# Side-chain preferences of a minibinder against a Bacillus DinB superfamily protein

A histidine on one of the target's helices was the most distinctive residue of the site, since side chains from both the second and third helices of the starting binder converged on it. The target was a DinB superfamily protein from Bacillus, and the binder was a 93-residue minibinder.

Target sequence: MKNSTHSVIGELNQLIAFVNSLDVVSKKIFFSPIYEGKWSPAAIIAHFMYWDRYILEERFEGMMNGELLQKSNMNVDNMNRLAKEYAHSGINKVQLIQEVCKTRQRLFDLLVDRNLGITFKIGSNEMTVNEYFKGMVEHDNHHIKQIMEFLKLVGNKI

Starting binder sequence: MPARRLTQEEMEEIYRAFRRAVEELEREAARSGGMSREELRALLRRARDLAFEIQDFIDGFPPPSVFDMRPFYRLVDRLYDVINLVVERLAAQ

Predicted structure:
């Protein structure tokens, strides 16, 4: 039986189902900006992947060992720019969807059955692993809603 | 927008300014039943503009953040309700 601490793991996994569901969206819409000057659905899901890779490569082991992690030297704007560029690099929709889902699946697999109550620090900020991923899930859900609202508007010919 | 060093008080003032703007659009949406198609499209554009303005602000505070960003996420959710109402009224015309 899952308690409230472990519910974040299920929420991380919900992204995979959402991203896979984008396969029904036309190539044209999938690569179109959701609003003038904003990201496309492709760029948004690439953003998920780039941040998941960052976590996997730079934070995960230290986090699970309760270590003090340094704040990232990575410029947030630069990471987001690289994600957008990758999404519009000529990669096809199905390939991008598969890569995003595979990356999130790896993160989910590493967290399953782990102690999320471990405390660690980033700079001066102390938190549990559960709190870290809860924040990430809330942010992911916000972006999911952006895509969903765009698709609703497209479906209503607005 | 790169996060500058903000105080909790400054963050709360920004939240209140966004909340007031959201509340204004909610009031306009509540009385939109008599609006023309053109007026509804303008209201839709304004609601979407504000939603993306708040989103740009949110993007400056990626998790983890010392600030609780959930109130800002909820403001965007309220704008989606405005947007959905306006879309329904456009579809009814």
């Amino acid at each position: 039986m899952k308690n409230s601490t472990h519910s974040v793991i299920g929420e991380l996994n919900q992204l995979i189902a959402f991203v896979n569901s984008l396969d029904v969206v036309s190539k044209k819409i999938f690569f179109s900006p959701i609003y003038e000057g904003k990201w496309s659905p492709a760029a948004i899901i690439a953003h998920f992947m780039y941040w998941d890779r960052y976590i996997l490569e730079e934070r995960f082991e230290g986090m699970m060992n309760g270590e003090l992690l340094q704040k990232s030297n990575m410029n947030v704007d630069n990471m987001n720019r690289l994600a957008k560029e990758y999404a519009h690099s000529g990669i096809n929709k199905v390939q991008l969807i598969q890569e995003v889902c595979k990356t999130r699946q790896r993160l989910f697999d590493l967290l399953v059955d782990r102690n999320l109550g471990i405390t660690f620090k980033i700079g001066s900020n102390e938190m549990t692993v559960n709190e870290y991923f809860k924040g990430m899930v809330e942010h992911d859900n916000h972006h999911i809603k952006q895509i969903m609202e765009f698709l609703k508007l497209v479906g209503n010919k607005i | 927008m790169p996060a500058r060093r903000l105080t909790q008080e400054e963050m709360e003032e920004i939240y209140r300014a966004f909340r007031r703007a959201v509340e204004e659009l909610e009031r306009e949406a509540a009385r939109s039943g008599g609006m023309s198609r053109e007026e509804l499209r303008a209201l839709l554009r304004r609601a979407r503009d504000l939603a993306f303005e708040i989103q740009d602000f949110i993007d400056g505070f990626p998790p983890p953040s010392v600030f609780d960003m959930r109130p800002f996420y909820r403001l965007v959710d309220r704008l989606y309700d405005v947007i959905n109402l306006v879309v329904e009224r456009l579809a009814a015309q």

All structures and binding outcomes described here were computed predictions, not measurements.

That histidine, H142, lay along a helical stretch of the target that also presented E138, H139, K145, Q146 and E149. A target loop bearing I34, Y35, K38 and W39 faced the binder's second helix. Each candidate was made by mutating the parent sequence, meaning the best design up to that point, and was judged against it.

## 1. Y80→G

The mutation Y80→G, in the binder's third helix, was predicted to diminish binding greatly. The tyrosine had rested against target K145 and E149, and with glycine no reliable bound arrangement emerged. Glycine offers no side chain to cover those residues and also tends to loosen helices, so either effect may have contributed.

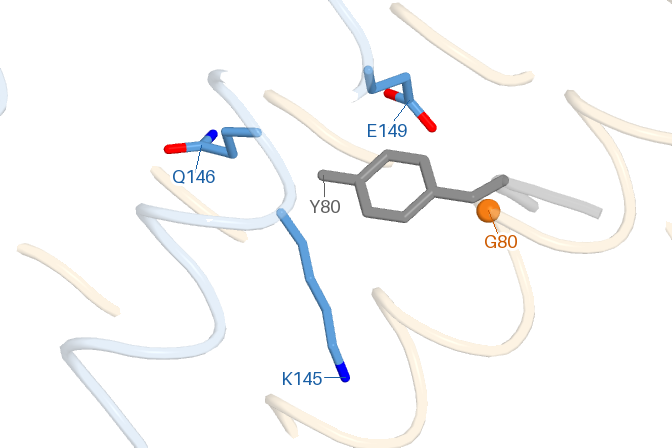
Binder Y80→G beside target K145, Q146 and E149, with the old side chain in gray, the new residue in orange and target residues in blue. Only one of the repeated predictions is pictured each time, with dashes for its possible hydrogen bonds; the description keeps to bonds found in a majority of the models.

## 2. P62→R

With P62→R, in the loop after the binder's second helix, the modelled interaction became much weaker. Proline had lain against target V76, whereas the arginine variant could not be placed with confidence. A long, charged side chain probably suited this nonpolar contact poorly, and the loop may also have needed proline's rigidity.

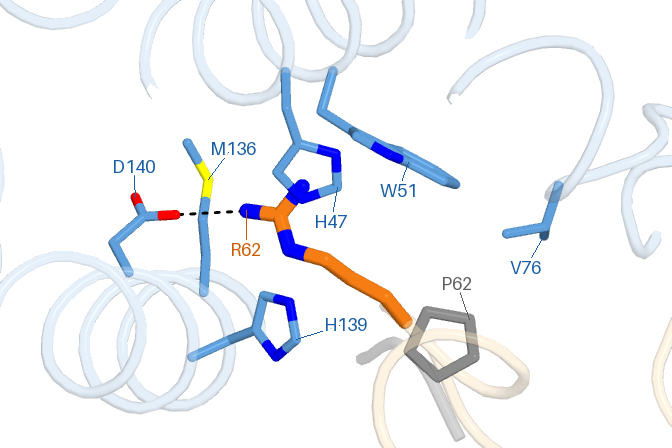
Binder P62→R among target H47, W51, V76, M136, H139 and D140.

## 3. Y73→F

The candidate carrying Y73→F in the third helix was predicted to bind far more weakly. Phenylalanine kept the tyrosine's contacts with target E138 and H142, reached H139 and formed a backbone hydrogen bond to H142. Binder D59 gained a hydrogen bond to target H139, but binder Q55 and I58 lost their hold on H142. Removing the hydroxyl may thus have shifted how the helices sat around the histidine.

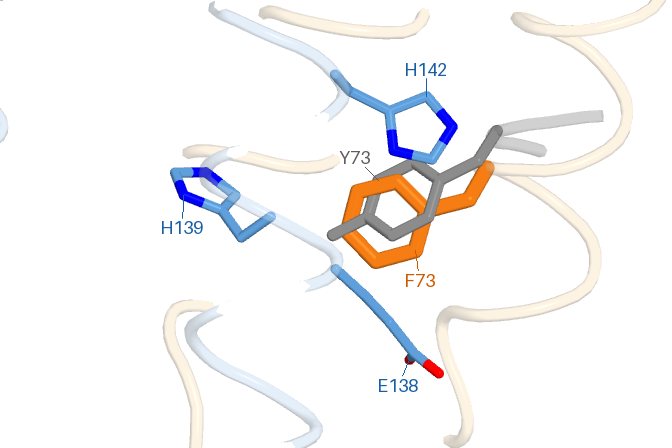
Binder Y73→F with target E138, H139 and H142.

## 4. Q55→L

Predicted binding fell sharply with Q55→L, in the second helix. Glutamine had hydrogen-bonded to target H142 while lying against both H142 and Q146; the leucine variant yielded no convincing complex. Leucine is similar in size but lacks the amide, which suggested that these polar target residues favored a polar partner.

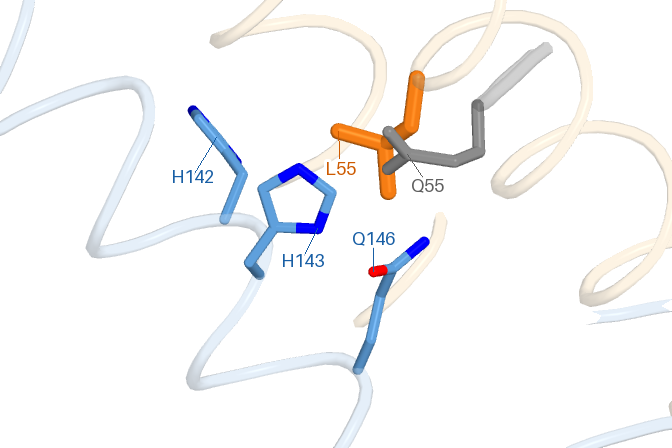
Binder Q55→L next to target H142, H143 and Q146.

## 5. L44→A

L44→A, earlier in the second helix, made the modelled interaction much weaker. The leucine had only grazed target I158, yet the alanine variant had no dependable placement. So slight a contact did not explain the loss, although the leucine may have supported the binder's own fold.

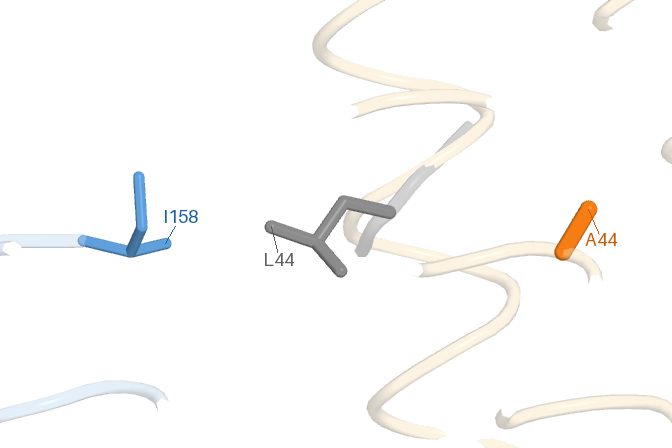
Binder L44→A, laid onto the parent's pose, near target I158.

## 6. D59→L

Predicted binding was essentially unchanged by D59→L, late in the second helix. Aspartate had only skimmed target V76, H139 and H143, while leucine lay against W39 and made a backbone hydrogen bond to N80. Elsewhere, binder D56 settled against target K38, but binder Q55 lost target H142 and binder P64 lost target M127. These changes may have cancelled out, and the parent sequence was retained.

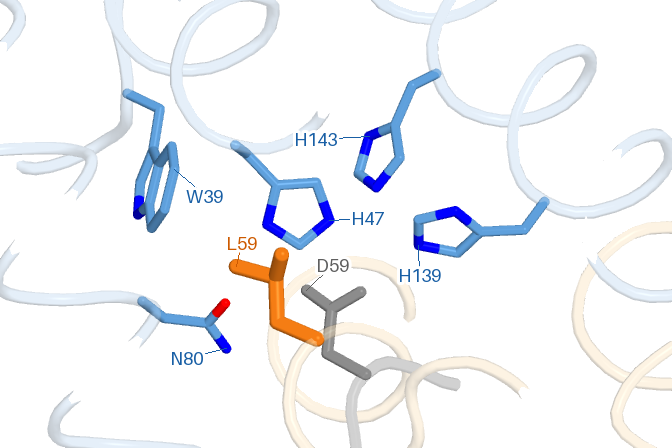
Binder D59→L among target W39, H47, N80, H139 and H143.

## 7. V87→W

Toward the end of the third helix, V87→W was predicted to diminish binding severely. Valine had touched N156 and I158 at the target's C-terminus, and with tryptophan the binder's position became uncertain. The bulky indole ring plausibly did not fit where the small branched side chain had.

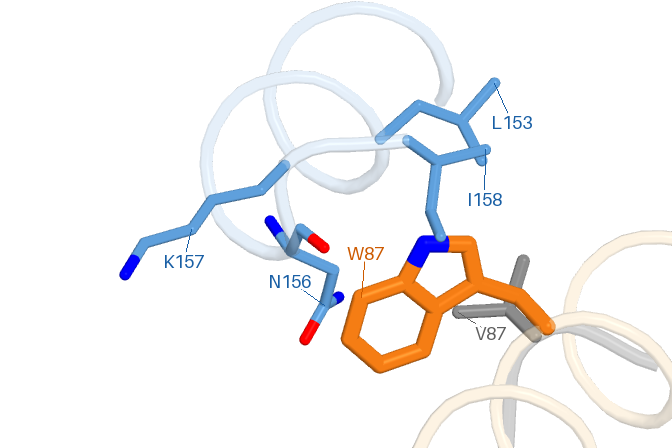
Binder V87→W, laid onto the parent's pose, with target L153, N156, K157 and I158.

## 8. Q55→Y

The Q55→Y candidate was predicted to bind more weakly. Tyrosine still lay against target H142 and Q146, but its hydrogen bond went to the histidine's backbone. Binder I58 and V76 lost contact with H142, and binder P62 parted from target V76. The penalty was smaller than with leucine, consistent with a position that favored hydrogen bonding but had little room for a ring.

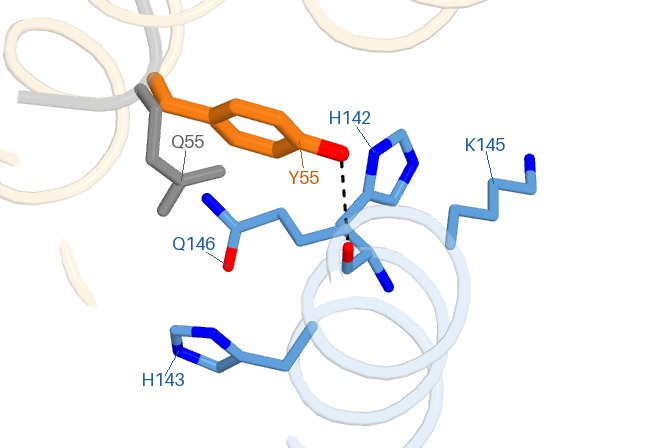
Binder Q55→Y beside target H142, H143, K145 and Q146.

## 9. R48→Q

R48→Q, in the second helix, was predicted to boost binding greatly. Arginine had hydrogen-bonded to the backbone of target I34 and touched Y35 and L153, whereas glutamine kept only the Y35 contact. Binder D59, however, now met target W39 and made a backbone hydrogen bond to N80, and binder N84 hydrogen-bonded to target E149. The salt bridge from binder D77 to target K145 disappeared, as did the contact of binder V87 with target I158.

The shorter, neutral side chain may have let the binder settle more favorably as a whole, despite touching less of the target itself. This candidate became the parent sequence.

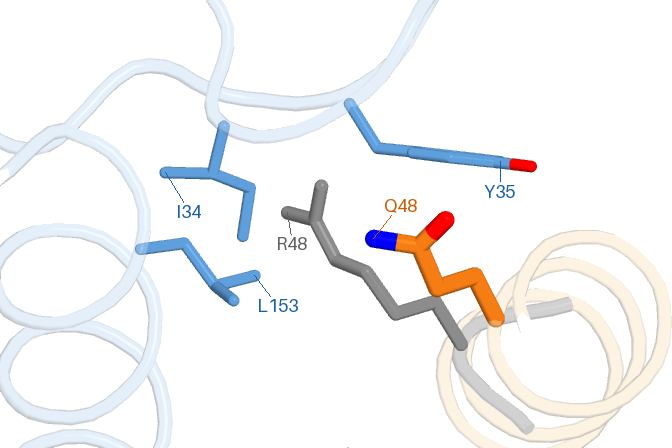
Binder R48→Q with target I34, Y35 and L153.

## 10. D59→L

Made in the parent sequence carrying Q48, D59→L left the modelled interaction far weaker. Leucine preserved the aspartate's contacts with target W39 and N80 and added H143. Binder Q55 switched its hydrogen bond from target H142 to Q146, while binder D77 regained its salt bridge to target K145.

The same mutation had been neutral earlier. One possible reading was that aspartate now reached W39 and N80 already, leaving leucine little to offer in return for disturbing Q55.

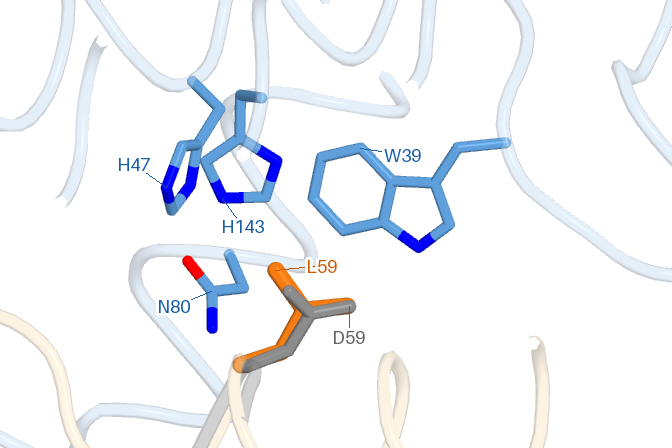
Binder D59→L near target W39, H47, N80 and H143.

## 11. R5→D

With R5→D, in the binder's N-terminal loop, the modelled interaction became stronger. Neither residue made a persistent contact with the target, so the contacts did not explain the gain; an effect of overall charge or local conformation was possible. D5 was carried forward alongside Q48.

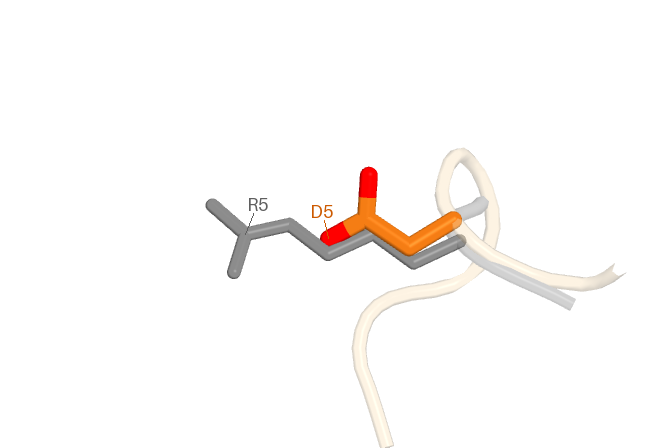
Binder R5→D, with no target residue near enough to be drawn.

## 12. V76→T

V76→T, in the binder's third helix, made no appreciable difference to predicted binding. Both side chains leaned on target H142. Threonine has nearly the same branched shape as valine, so shape apparently mattered more here than polarity. The parent sequence kept its valine.

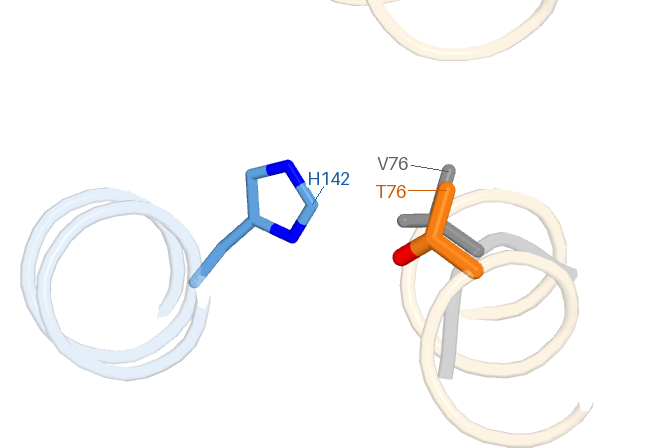
Binder V76→T beside target H142.

## 13. D49→P

A large drop in predicted binding followed D49→P in the second helix. The aspartate's hydrogen bond to target Y35 gave way to simple packing, and binder R4 gained a contact with target V76. Besides removing that bond, proline lacks the backbone amide hydrogen that a helix relies on and probably distorted this segment.

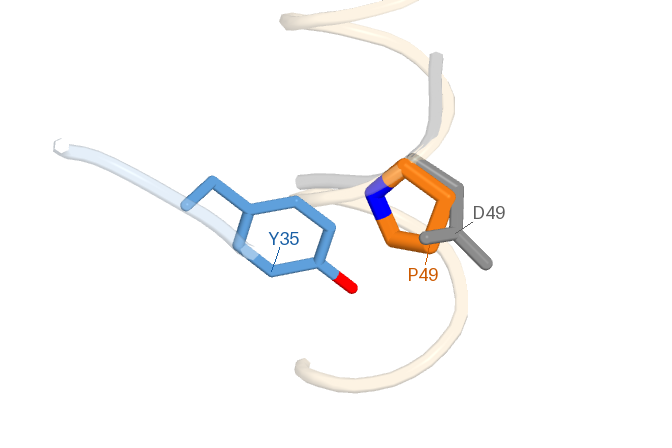
Binder D49→P next to target Y35.

## 14. D56→Q

The second-helix mutation D56→Q was predicted to diminish binding. Aspartate had formed a salt bridge with target K38, which glutamine replaced with a hydrogen bond. New contacts from binder P64 to target M127 and from binder I83 to target L153 did not compensate, suggesting that the lysine was best met by a negative charge.

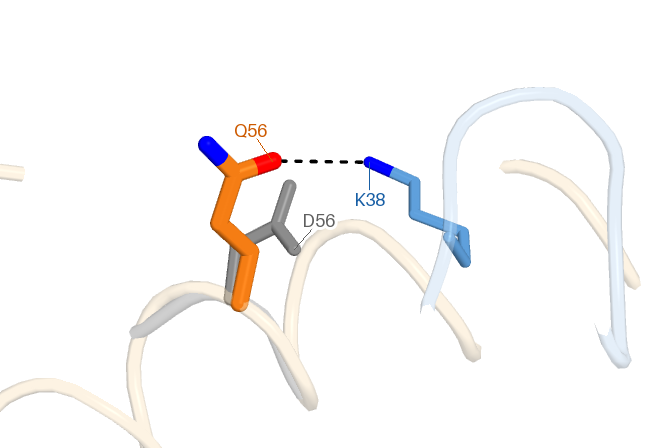
Binder D56→Q with target K38.

## 15. N84→E

The candidate with N84→E in the third helix was predicted to bind about as tightly as the parent sequence. Asparagine had hydrogen-bonded to target E149; glutamate formed a salt bridge with K152 but sat against the similarly charged E149. Binder R4 also engaged target V76 and D77, and binder I83 met target L153. Repulsion may have offset these additions, and the mutation was not kept.

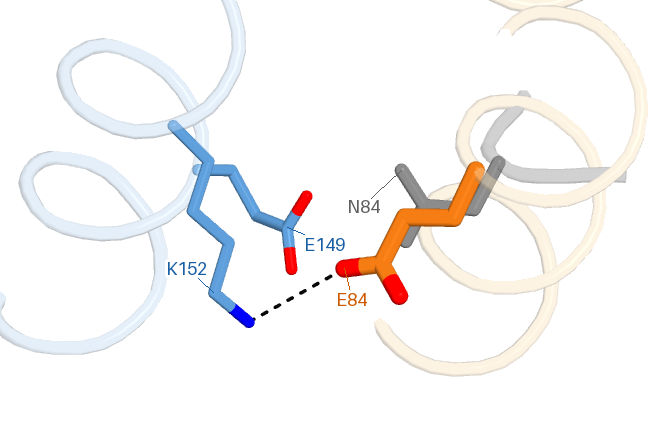
Binder N84→E with target E149 and K152.

## 16. R45→K

The modelled interaction held steady with R45→K, in the second helix. Arginine and lysine each only brushed target Y35, so exchanging one positive side chain for another at this peripheral position presumably altered little. The parent sequence stayed as it was.

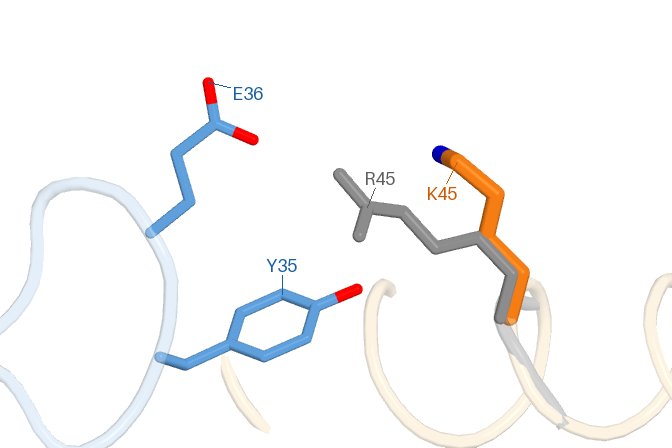
Binder R45→K near target Y35 and E36.

## 17. Y73→S

Y73→S weakened the modelled interaction greatly. The tyrosine had covered target E138, H139 and H142, whereas serine offered only a hydrogen bond to H142. Binder F52 and P64 gained contacts, but binder Q55, I58 and D59 no longer rested on target Q146, H142 and W39, respectively. Since phenylalanine had also fared badly, the position seemed to need both the ring and its hydroxyl.

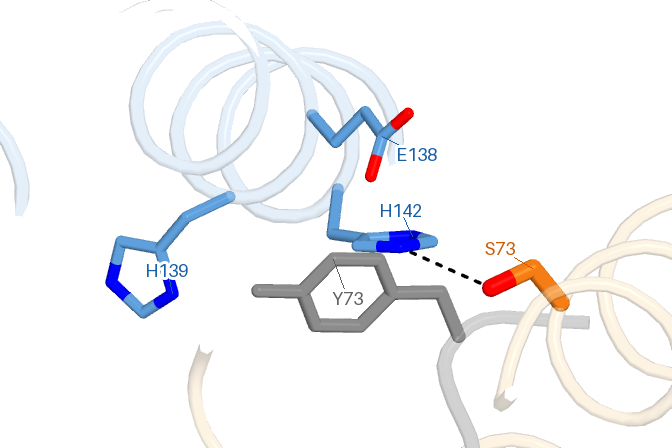
Binder Y73→S beside target E138, H139 and H142.

## 18. R4→E

The candidate carrying R4→E in the N-terminal loop was predicted to bind more tightly. Arginine had made only glancing contact with target S72 and V76, while glutamate lay against K71 and formed a backbone hydrogen bond to it. Farther along the binder, P63 traded target M136 for W51, and P64 traded target I122 for G135 and M136. A negative residue plausibly suited the lysine's neighbourhood better, although no salt bridge appeared. The mutation was kept.

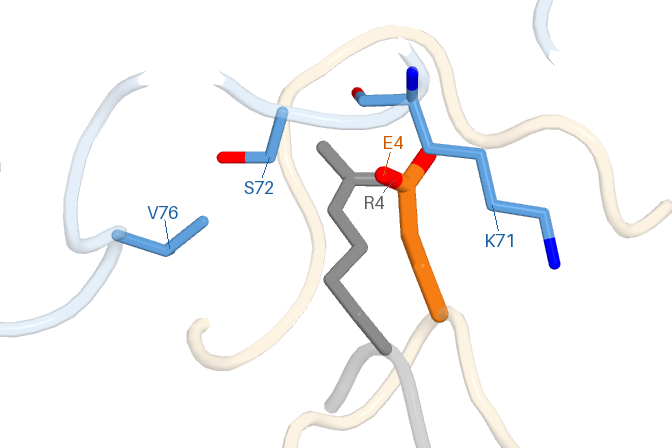
Binder R4→E with target K71, S72 and V76.

## The best design and the target's preferences

The best design combined R4→E, R5→D and R48→Q. Its interface was modelled with confidence, and it was predicted to bind far more tightly than the starting design.

Final binder sequence: MPAEDLTQEEMEEIYRAFRRAVEELEREAARSGGMSREELRALLRRAQDLAFEIQDFIDGFPPPSVFDMRPFYRLVDRLYDVINLVVERLAAQ

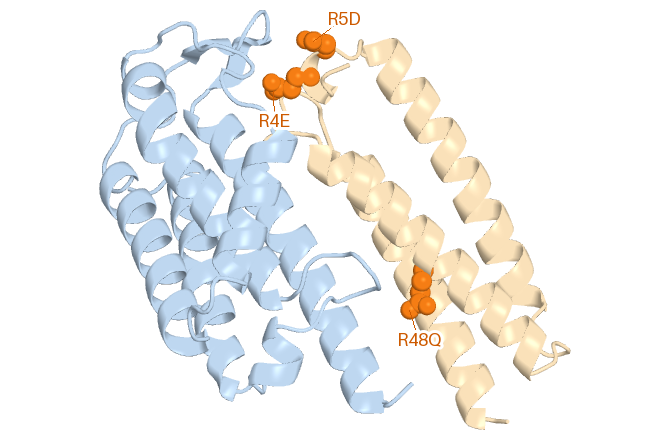
The whole final complex, with the target in pale blue, the binder in pale orange and the side chains that differ from the start as orange spheres.

The predictions favored a binder that surrounded target H142 with a hydrogen-bonding glutamine at position 55, a tyrosine at 73 and a small branched residue, valine or threonine, at 76. Facing the target's loop, they favored aspartate at 49 for Y35, a negative charge at 56 for K38 and glutamine over arginine at 48. Once Q48 was present, aspartate was also preferred to leucine at 59. Binder F52 lay against the same loop but was never varied.

Farther out, the models favored tyrosine at binder position 80 across target K145 and E149, proline at 62 against target W51 and V76, and acidic residues in place of arginine at 4 and 5. Positions 45 and 84 tolerated the substitutions tried. The predictions argued against proline at 49 or glycine at 80 within the helices, against trimming L44 or Y73, against leucine at 55, and against added bulk at 55, 62 or 87. They also showed that a mutation tolerated in one parent sequence could be costly in another.